Designing an antibody Fv against a response regulatory domain-containing protein

The target was a response regulatory domain-containing protein from Bacteroidota.

Target sequence: MSIVQIIRVALIDDHDLLRGELCKCLESFGFQTIFEAENGKVALAKMEKCDTMPDVCILDVNMPVMNGIETAKFIKEKYPMIKILGFSINDDESDVLRMLQSGIDGYILKGADPDELKAALHVLYNGGRYFSPGVKEMAEQYFRDVH

Starting Fv, with heavy (HC) and light (LC) chains each numbered sequentially: VH: EVQLVQSGAEVKKPGASVKVSCKASGYTFTSKHMYWVRQAPGQGLEWIGEIQTYNGKANFNEKFKSRATLTVDTSTSTAYLELSSLRSEDTAVYYCARGVAMDYWGQGTLVTVSS VL: DIQMTQSPSSLSASVGDRVTITCKASQNIRFFLAWFQQKPGKAPKGLIYSADELASGVPSRFSGSGSGTDFTLTISSLQPEDFATYYCQQYLPSPWTFGQGTKVEIK

Here is the predicted structure of the unmutated complex.
Amino acid sequence: MSIVQIIRVALIDDHDLLRGELCKCLESFGFQTIFEAENGKVALAKMEKCDTMPDVCILDVNMPVMNGIETAKFIKEKYPMIKILGFSINDDESDVLRMLQSGIDGYILKGADPDELKAALHVLYNGGRYFSPGVKEMAEQYFRDVH
Amino acid sequence: EVQLVQSGAEVKKPGASVKVSCKASGYTFTSKHMYWVRQAPGQGLEWIGEIQTYNGKANFNEKFKSRATLTVDTSTSTAYLELSSLRSEDTAVYYCARGVAMDYWGQGTLVTVSS
Amino acid sequence: DIQMTQSPSSLSASVGDRVTITCKASQNIRFFLAWFQQKPGKAPKGLIYSADELASGVPSRFSGSGSGTDFTLTISSLQPEDFATYYCQQYLPSPWTFGQGTKVEIK
């Protein structure tokens, strides 16, 4: 008999409707949402208040007050146990590269199949990296260059 | 409830070392960093450094980097500050505080350095 | 190092007064500002972090505001237990630094 680990997630995205629908989707897959936040400042405040930390943060790039790039850097410095999955509509090379440089563990395009998101969260939880096909080659080049 | 309980007062001679403990309870010890701050008599607060309780990685105020060591024992939920080569100006109350917000503080440990 | 300057150094007030304390950073610290309360012989207690976020268990009469370099702590209606010294602190670049303190005394 095995003990099933529930993966705990946080959703950090400034789009209220998408964030709400994503939370429902994640719970249907068996993930536990620890908190939702509309920007990096709110996310950091909630991390300081919570007793149970997320295993993975799903993190949008473009947000007001504190964007995803800044938020990723802070999380990696102060909460190094947390994995970060970038989650954005754009595959712009500059934004993807800046997120990679901030220490993210994966990057998914918002148009992705819900099963892709589920798979990515499991990969990150287990210490791997995951990138959508649209950004995968760029990410692989980045990691080869910094080896 | 969240508590940070520090070791008792110490009297030291110049050149000695001191090790202050901070035992945490009432929360998951590895979920929050631990911070060390001191307050000389009649003075304000001075940040010494931080330790990431999850992995034991420490960062220091440069002023203390050569003389301070921060460690943790996760099995006992205890953080430690060791300060070496003590001088009279190191006389202060030493505090531990949890988390980036420093929302809970230990009761303080008076360290007196006199010849 | 970032200098944190509080104003005033001390003030006298009566129970029920509105009290305002300011804190000025020598460089832009965005919202990485905290406020602490310390009573004589006691450890400091966190009041506010992220410039305006109330710490758990802190009464709603305490509030914080500001960003960048200019920050304010407000006590809307001073209570007997609020006579203490208040410190601001920046936590953006290392080393983290505190203001010199503002002592709030009973009139």
């Amino acid at each position: 008999m095995s003990i099933v680990q529930i993966i705990r997630v946080a959703l950090i995205d400034d789009h209220d409707l998408l964030r709400g629908e994503l939370c429902k989707c994640l719970e249907s897959f068996g993930f536990q949402t620890i908190f939702e936040a509309e920007n990096g400042k709110v996310a950091l405040a909630k991390m300081e208040k919570c007793d149970t930390m997320p295993d993975v943060c799903i993190l949008d790039v473009n947000m007001p007050v504190m964007n995803g790039i800044e938020t990723a850097k802070f999380i990696k410095e102060k909460y190094p146990m947390i994995k970060i999955l970038g989650f954005s509509i754009n595959d712009d090379e500059s934004d993807v590269l800046r997120m990679l440089q901030s220490g993210i563990d994966g990057y998914i395009l918002k148009g992705a199949d819900p099963d892709e998101l589920k798979a990515a969260l499991h990969v990150l939880y287990n210490g791997g990296r995951y990138f959508s096909p649209g950004v995968k080659e760029m990410a692989e080049q980045y990691f080869r260059d910094v080896h | 409830e969240v508590q940070l309980v520090q070791s008792g007062a110490e009297v030291k001679k110049p050149g000695a070392s001191v090790k202050v403990s901070c035992k945490a309870s009432g929360y998951t010890f590895t979920s929050k960093h631990m911070y060390w701050v001191r307050q000389a008599p009649g003075q304000g607060l001075e940040w010494i450094g931080e330790i990431q309780t999850y992995n034991g990685k420490a960062n220091f105020n440069e002023k203390f980097k050569s003389r301070a060591t921060l460690t943790v024992d996760t099995s006992t939920s205890t953080a430690y500050l060791e300060l070496s080569s003590l001088r009279s100006e190191d006389t202060a109350v030493y505090y531990c505080a949890r988390g980036v917000a420093m929302d809970y503080w230990g009761q303080g440990t008076l360290v007196t350095v006199s010849s | 190092d970032i200098q944190m300057t509080q104003s005033p150094s001390s003030l006298s007030a009566s129970v029920g007064d509105r009290v305002t304390i300011t804190c000025k950073a020598s460089q832009n610290i965005r919202f990485f500002l905290a406020w602490f309360q310390q009573k004589p012989g006691k450890a400091p207690k966190g009041l506010i972090y992220s410039a305006d976020e109330l710490a758990s268990g802190v009464p709603s009469r305490f509030s914080g505001s500001g960003s960048g370099t200019d920050f304010t702590l407000t006590i809307s209606s001073l209570q007997p237990e609020d006579f203490a010294t208040y410190y601001c602190q920046q936590y953006l670049p290392s080393p983290w630094t505190f203001g010199q303190g503002t002592k709030v005394e009973i009139k």

All structures and binding changes here were computed by a model, and none was measured.

Candidate 1 combined HC S31N+V100K with LC R30H. HC S31 had grazed the target, HC V100 had lain against target E48 and F74, and LC R30 had formed a salt bridge with target E70. As a variant of the starting design, it was predicted to be a far weaker binder. No reliable pose emerged, but histidine, shorter than arginine and mostly neutral, probably could not sustain the bridge. The start remained the working design.

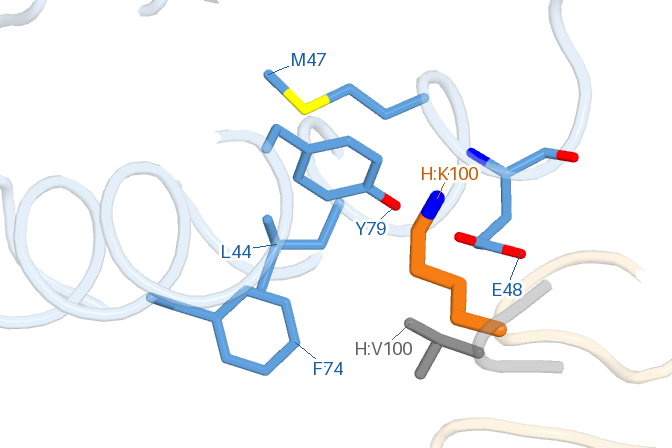
HC V100K laid onto the earlier pose, with the old side chain gray, the new one orange, and target residues including E48 and F74 blue. Here and below, any dashes link polar atoms that lie close in one sampled model; some don't hold up in repeat predictions, and the text doesn't count them.

Candidate 2 carried HC T30L+E50W+V100L and LC Y49N. HC T30 had brushed target M81, HC E50 had paired with target K78, and LC Y49 had covered target A45, E48 and K49. On evaluation, it was expected to bind much more weakly than the working design and was dropped. Its placement was uncertain; losing both a charge pair and a broad aromatic contact was a plausible cause.

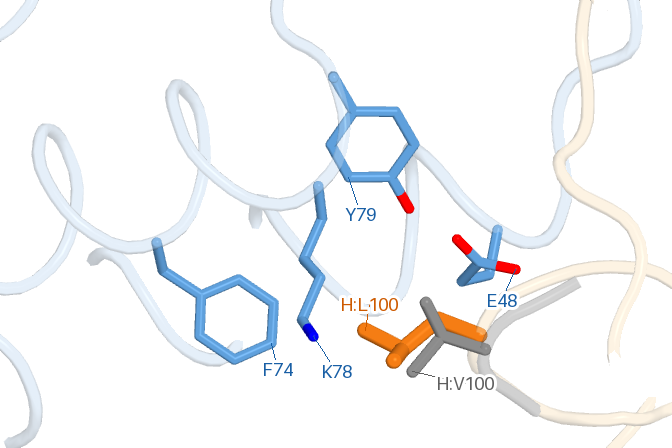
HC V100L beside target E48, F74, K78 and Y79.

Candidate 3 joined HC K32F to LC L54D+W96Q. HC K32 had hydrogen-bonded to the target backbone at M47, E48 and C50, while LC L54 and W96 had only skimmed the target. In the computational screen, this set was predicted to weaken binding sharply and was discarded. Without a dependable structure, the loss could not be traced to any one replacement.

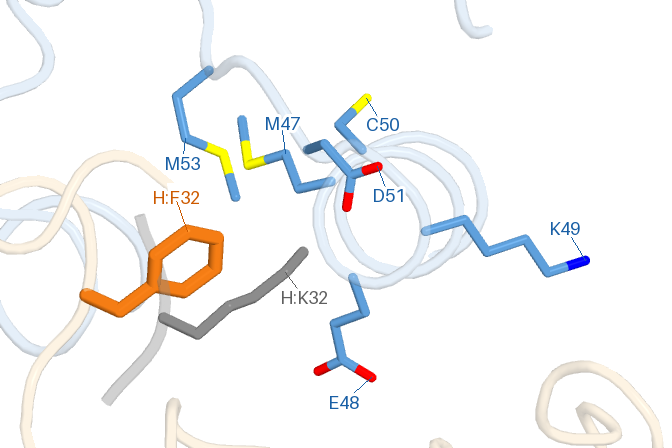
HC K32F near target M47, E48, C50 and M53.

Candidate 4 was HC S31D+Q52H+D103T. HC S31 had lain just within reach of target D51 and M53, HC Q52 had contacted target P80 and the E77 backbone, and HC D103 had lacked a steady partner. Benchmarked against the working design, it ranked higher for predicted binding and took its place. HC D31 settled against target M53, HC H52 kept the backbone hydrogen bond, and HC T103 brushed target E48. Closer packing, or less negative charge near that glutamate, may have helped.

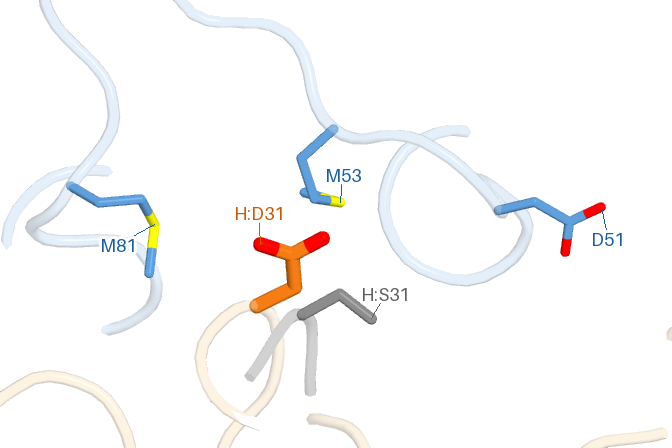
HC S31D with target D51, M53 and M81.

Candidate 5 paired HC Y35W with LC F31L. The tyrosine had grazed target K78, and the phenylalanine had rested on target K41, V65 and M66. This variant of the working design was modelled as a much weaker binder and set aside. No trustworthy pose resulted. Leucine may have covered the patch less fully than a flat ring, or tryptophan may have crowded its neighbours.

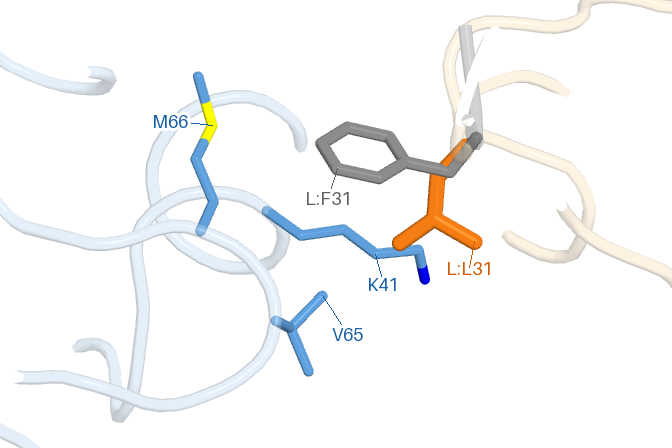
LC F31L laid onto the earlier pose, near target K41, V65 and M66.

Candidate 6 introduced LC Y49K+D52Q. LC Y49 had hydrogen-bonded to the backbone of target A45, and LC D52 had formed a salt bridge with target K41. Once evaluated, it was predicted to bind far more weakly than the working design and was rejected. Its contacts were unresolved, but adding a positive charge and removing a negative one probably suited a helix bearing target K41 and K49 poorly.

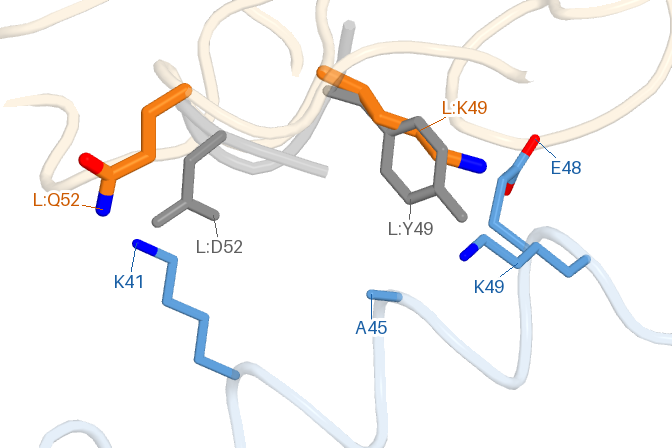
LC Y49K+D52Q facing target K41, A45, E48 and K49.

Candidate 7 contained LC F31I+S56N, replacing the ring on target K41, V65 and M66 and a serine in slight contact with target K49. The screen predicted greatly weakened binding, and neither replacement was kept. Although the complex could not be placed reliably, the parallel with candidate 5 suggested that hydrophobicity alone was insufficient at LC position 31.

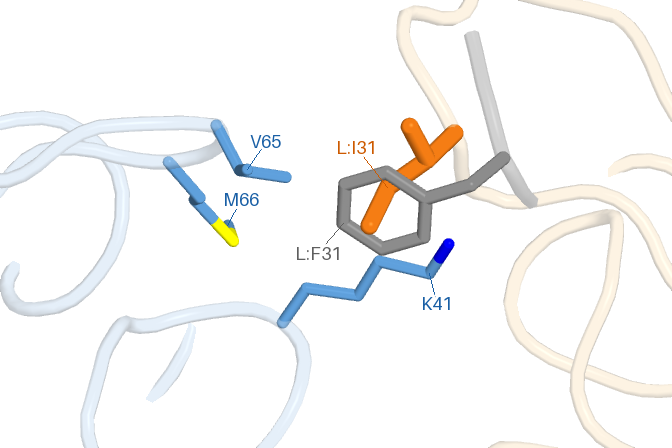
LC F31I with target K41, V65 and M66.

Candidate 8 was LC D52Y+L54Y. LC D52 had paired with target K41, while LC L54 had hydrogen-bonded to target K49 through its own backbone. Against the working design, it ranked far lower for predicted binding and was dropped. No clear pose was found. A backbone bond can survive a side-chain swap, so the missing carboxylate was the likelier cause, though two added rings could also have clashed.

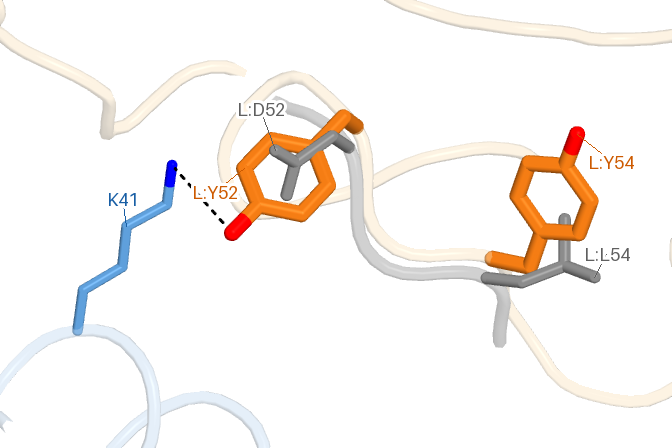
LC D52Y+L54Y with target K41.

Candidate 9 made the replacements LC R30S+Y49L+D52I. The old residues had bonded to target V65 and E70, A45, and K41, respectively. As a variant of the working design, it was a far weaker predicted binder and went no further. Its geometry stayed uncertain, but the new side chains could supply neither salt bridge nor the tyrosine's hydrogen bond, which probably left the light chain poorly anchored.

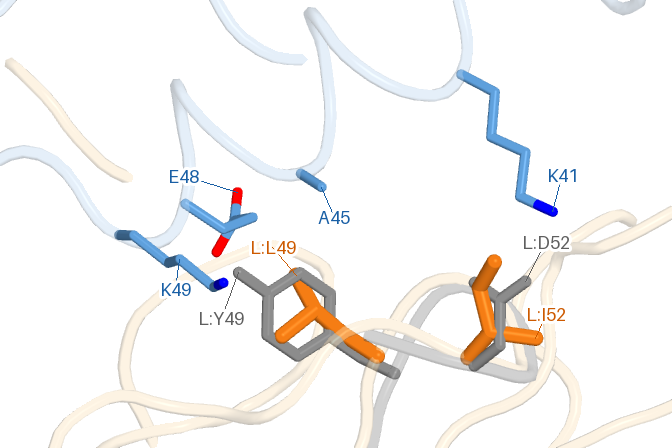
LC Y49L+D52I beside target K41, A45, E48 and K49.

Candidate 10 combined HC N55M+V100D with LC F32L+L54I. HC V100 and LC F32 had both pressed against target F74, HC N55 had skimmed target P80, and the LC L54 backbone had bonded to target K49. Evaluation predicted much weaker binding than the working design's, so it was discarded. There was no credible pose to inspect, but aspartate between target F74 and the acidic E48 looked costly, as did losing a ring.

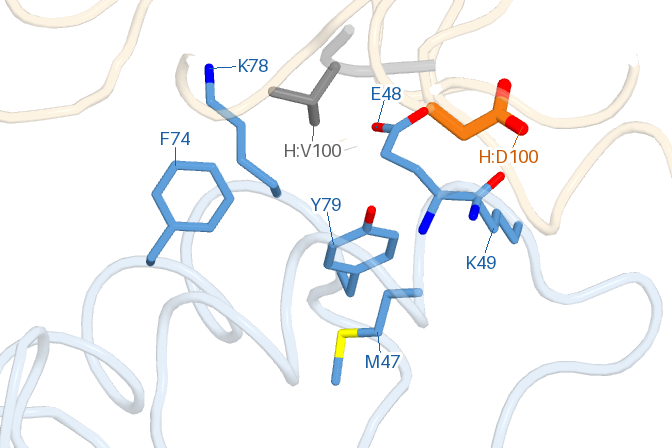
HC V100D laid onto the earlier pose, among target E48, F74, K78 and Y79.

Candidate 11 was HC T53P+Y54F. HC T53 had made no lasting target contact, and HC Y54 had leaned on target M81. In the screen, the pair was predicted to strengthen binding, and it entered the working design. HC F54 now covered target P80 as well as M81, and HC H52 gained a hydrogen bond to the target K78 backbone. Phenylalanine plausibly suited this nonpolar patch, and proline may have stiffened the loop, but their contributions were not separated.

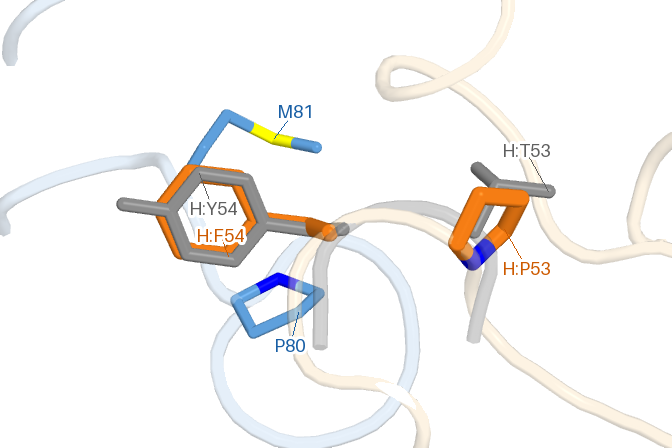
HC T53P+Y54F with target P80 and M81.

Candidate 12 carried HC H52I+F54Y. HC H52 had bonded to the target K78 backbone and touched P80, and HC F54 had covered target P80 and M81. Benchmarked against the working design, it ranked lower for predicted binding and was not kept. The tyrosine retained both packing partners, whereas isoleucine, with no polar side-chain atoms, lost the hydrogen bond. That loss may have outweighed new bonds elsewhere to target M47 and E48.

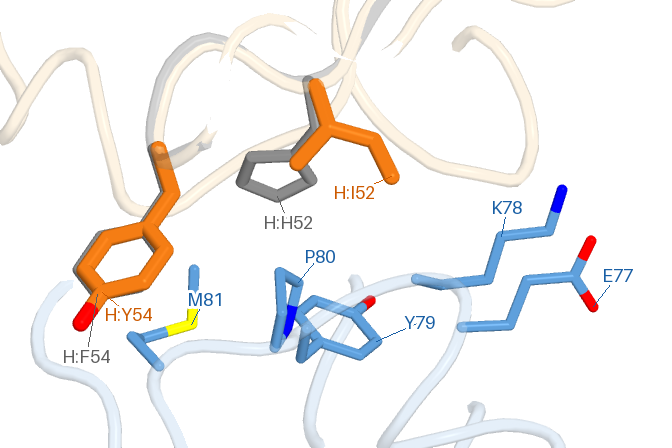
HC H52I+F54Y near target K78, P80 and M81.

Candidate 13 introduced LC Y49V+S50N+L54M. LC Y49 had spanned target A45, E48 and K49, LC S50 had grazed target K41 and A45, and the LC L54 backbone had bonded to target K49. This variant was modelled as a weaker binder than the working design and was dropped. LC N50 met target K41 and LC M54 preserved the backbone bond, but LC V49 made no steady contact, probably being too short to reach the helix.

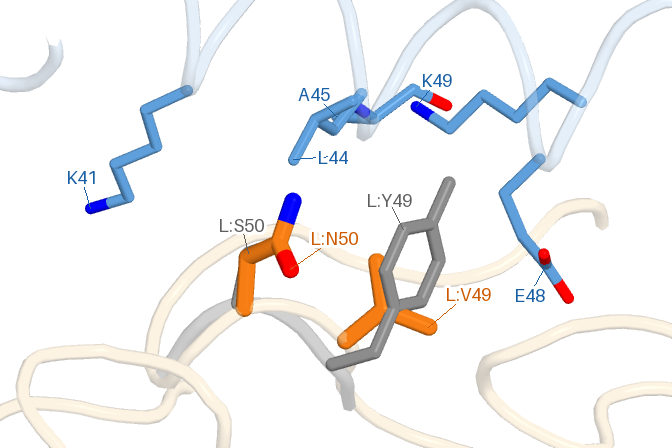
LC Y49V+S50N facing target K41, A45, E48 and K49.

Candidate 14 joined HC K32F+H33G+V100P to LC S94P. HC K32 had contacted target E48, M53 and Y79, HC H33 target K78, and HC V100 target E48, F74 and K78; LC S94 had no steady partner. On evaluation, it was predicted to bind more strongly and became the working design. HC F32 lay against target E48, M53 and Y79, and HC P100 against target F74, K78 and Y79. HC G33 lost contact, while HC Y35 gained a hydrogen bond to target K78 and HC R98 one to the target E48 backbone. Glycine may have made room for this repacking. HC K32F had also appeared in candidate 3, so its companions evidently mattered.

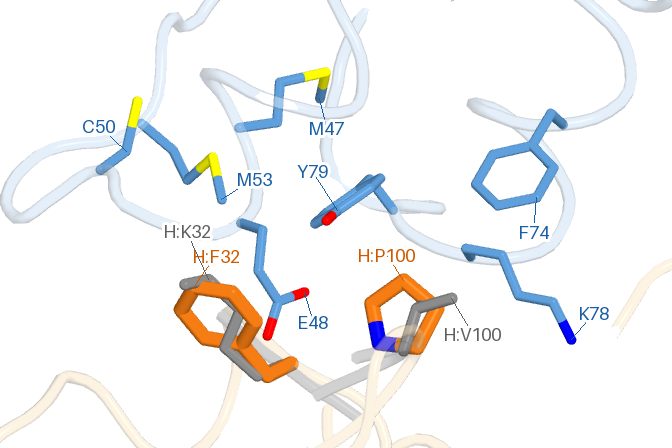
HC K32F+V100P among target E48, M53, F74, K78 and Y79.

Candidate 15 combined HC F32T+H52Y+T103H with LC Y49A. HC F32 had covered target E48, M53 and Y79, HC H52 had engaged target K78 and P80, HC T103 had brushed target E48, and LC Y49 had lain over target A45. The screen predicted weaker binding, and it was set aside. HC T32 and Y52 both hydrogen-bonded to target K78, and HC H103 rested on target E48. These contacts apparently did not make up for LC A49 losing touch and for thinner packing at target M53, P80 and M81.

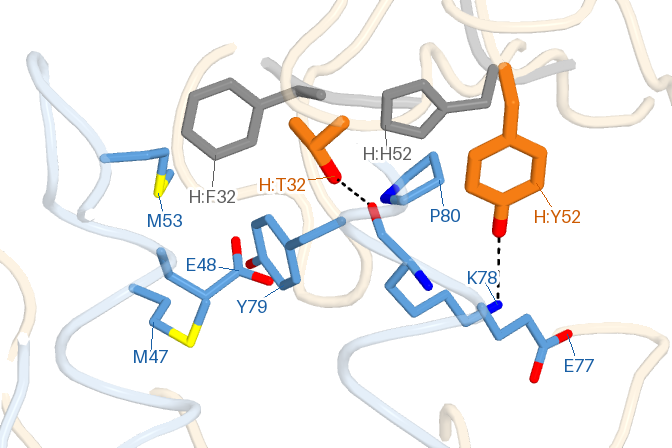
HC F32T+H52Y with target M53, K78, Y79 and P80.

Candidate 16 carried HC N59S+G99D+P100A and LC F31S. HC N59 had hydrogen-bonded to target E77, HC G99 had skimmed target E48, HC P100 had nestled against target F74, K78 and Y79, and LC F31 against target K41, V65 and M66. Compared with the working design, it ranked far lower for predicted binding and was rejected. No pose was dependable; three smaller side chains and an acid beside target E48 were all plausible causes.

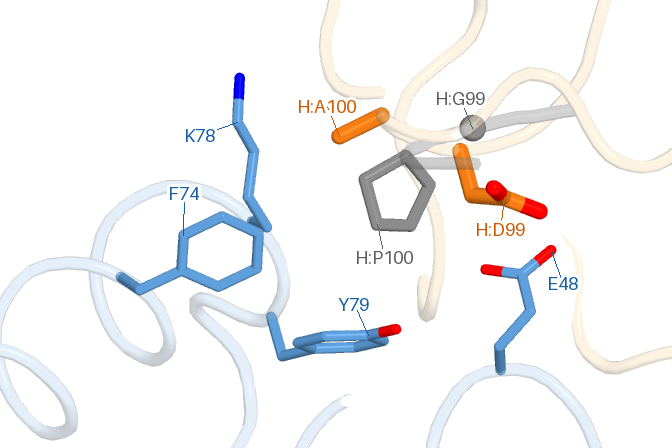
HC G99D+P100A laid onto the earlier pose, near target E48, F74, K78 and Y79.

Candidate 17 paired HC N59V with LC F32Y. The asparagine had bonded to target E77, and the phenylalanine had sat against target M66 and F74. As a variant of the working design, it was predicted to be a much weaker binder and was discarded. Its contacts were unresolved, but valine could not have made the same hydrogen bond, and tyrosine may have forced a hydroxyl into a snug nonpolar site.

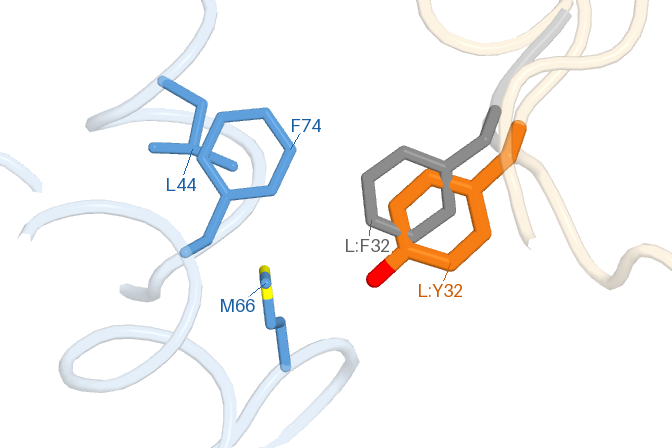
LC F32Y laid onto the earlier pose, beside target L44, M66 and F74.

The best design overall was candidate 14, predicted to bind far more strongly than the start. It had accumulated HC S31D+K32F+H33G+Q52H+T53P+Y54F+V100P+D103T and LC S94P, and its interface was modelled with confidence.

Final sequence: VH: EVQLVQSGAEVKKPGASVKVSCKASGYTFTDFGMYWVRQAPGQGLEWIGEIHPFNGKANFNEKFKSRATLTVDTSTSTAYLELSSLRSEDTAVYYCARGPAMTYWGQGTLVTVSS VL: DIQMTQSPSSLSASVGDRVTITCKASQNIRFFLAWFQQKPGKAPKGLIYSADELASGVPSRFSGSGSGTDFTLTISSLQPEDFATYYCQQYLPPPWTFGQGTKVEIK

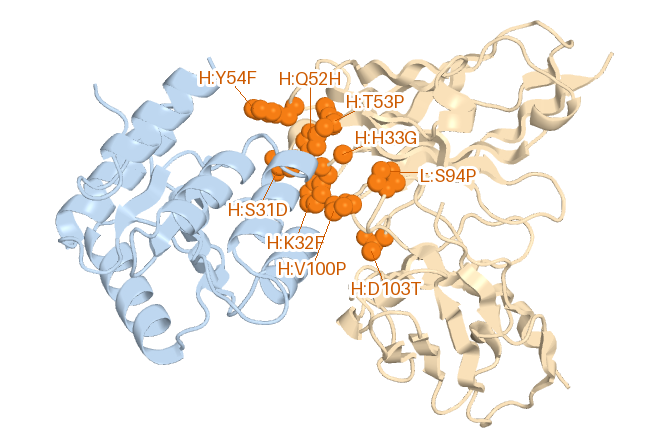
The final complex, with the target pale blue, the binder pale orange, and side chains differing from the start as orange spheres.

On the light chain, the predictions favored keeping the original rings and charges: LC Y49 along target A45, E48 and K49, LC F31 on target K41, V65 and M66, LC F32 on target M66 and F74, and salt bridges from LC R30 to target E70 and LC D52 to target K41.

On the heavy chain, they favored nonpolar packing, with HC F32 on target M53 and Y79, HC F54 on target P80 and M81, and compact HC P100 on target F74 and Y79. Polar partners completed the site: HC Y35, E50 and H52 for target K78, HC N59 for target E77, and HC R98 and the HC A101 backbone for target E48.

The predictions disfavored removing salt bridges, altering the three light-chain rings even conservatively, and placing a charged residue, leucine or alanine at HC position 100. Every candidate held several replacements, so these preferences were inferred from combinations and none was established for a single residue.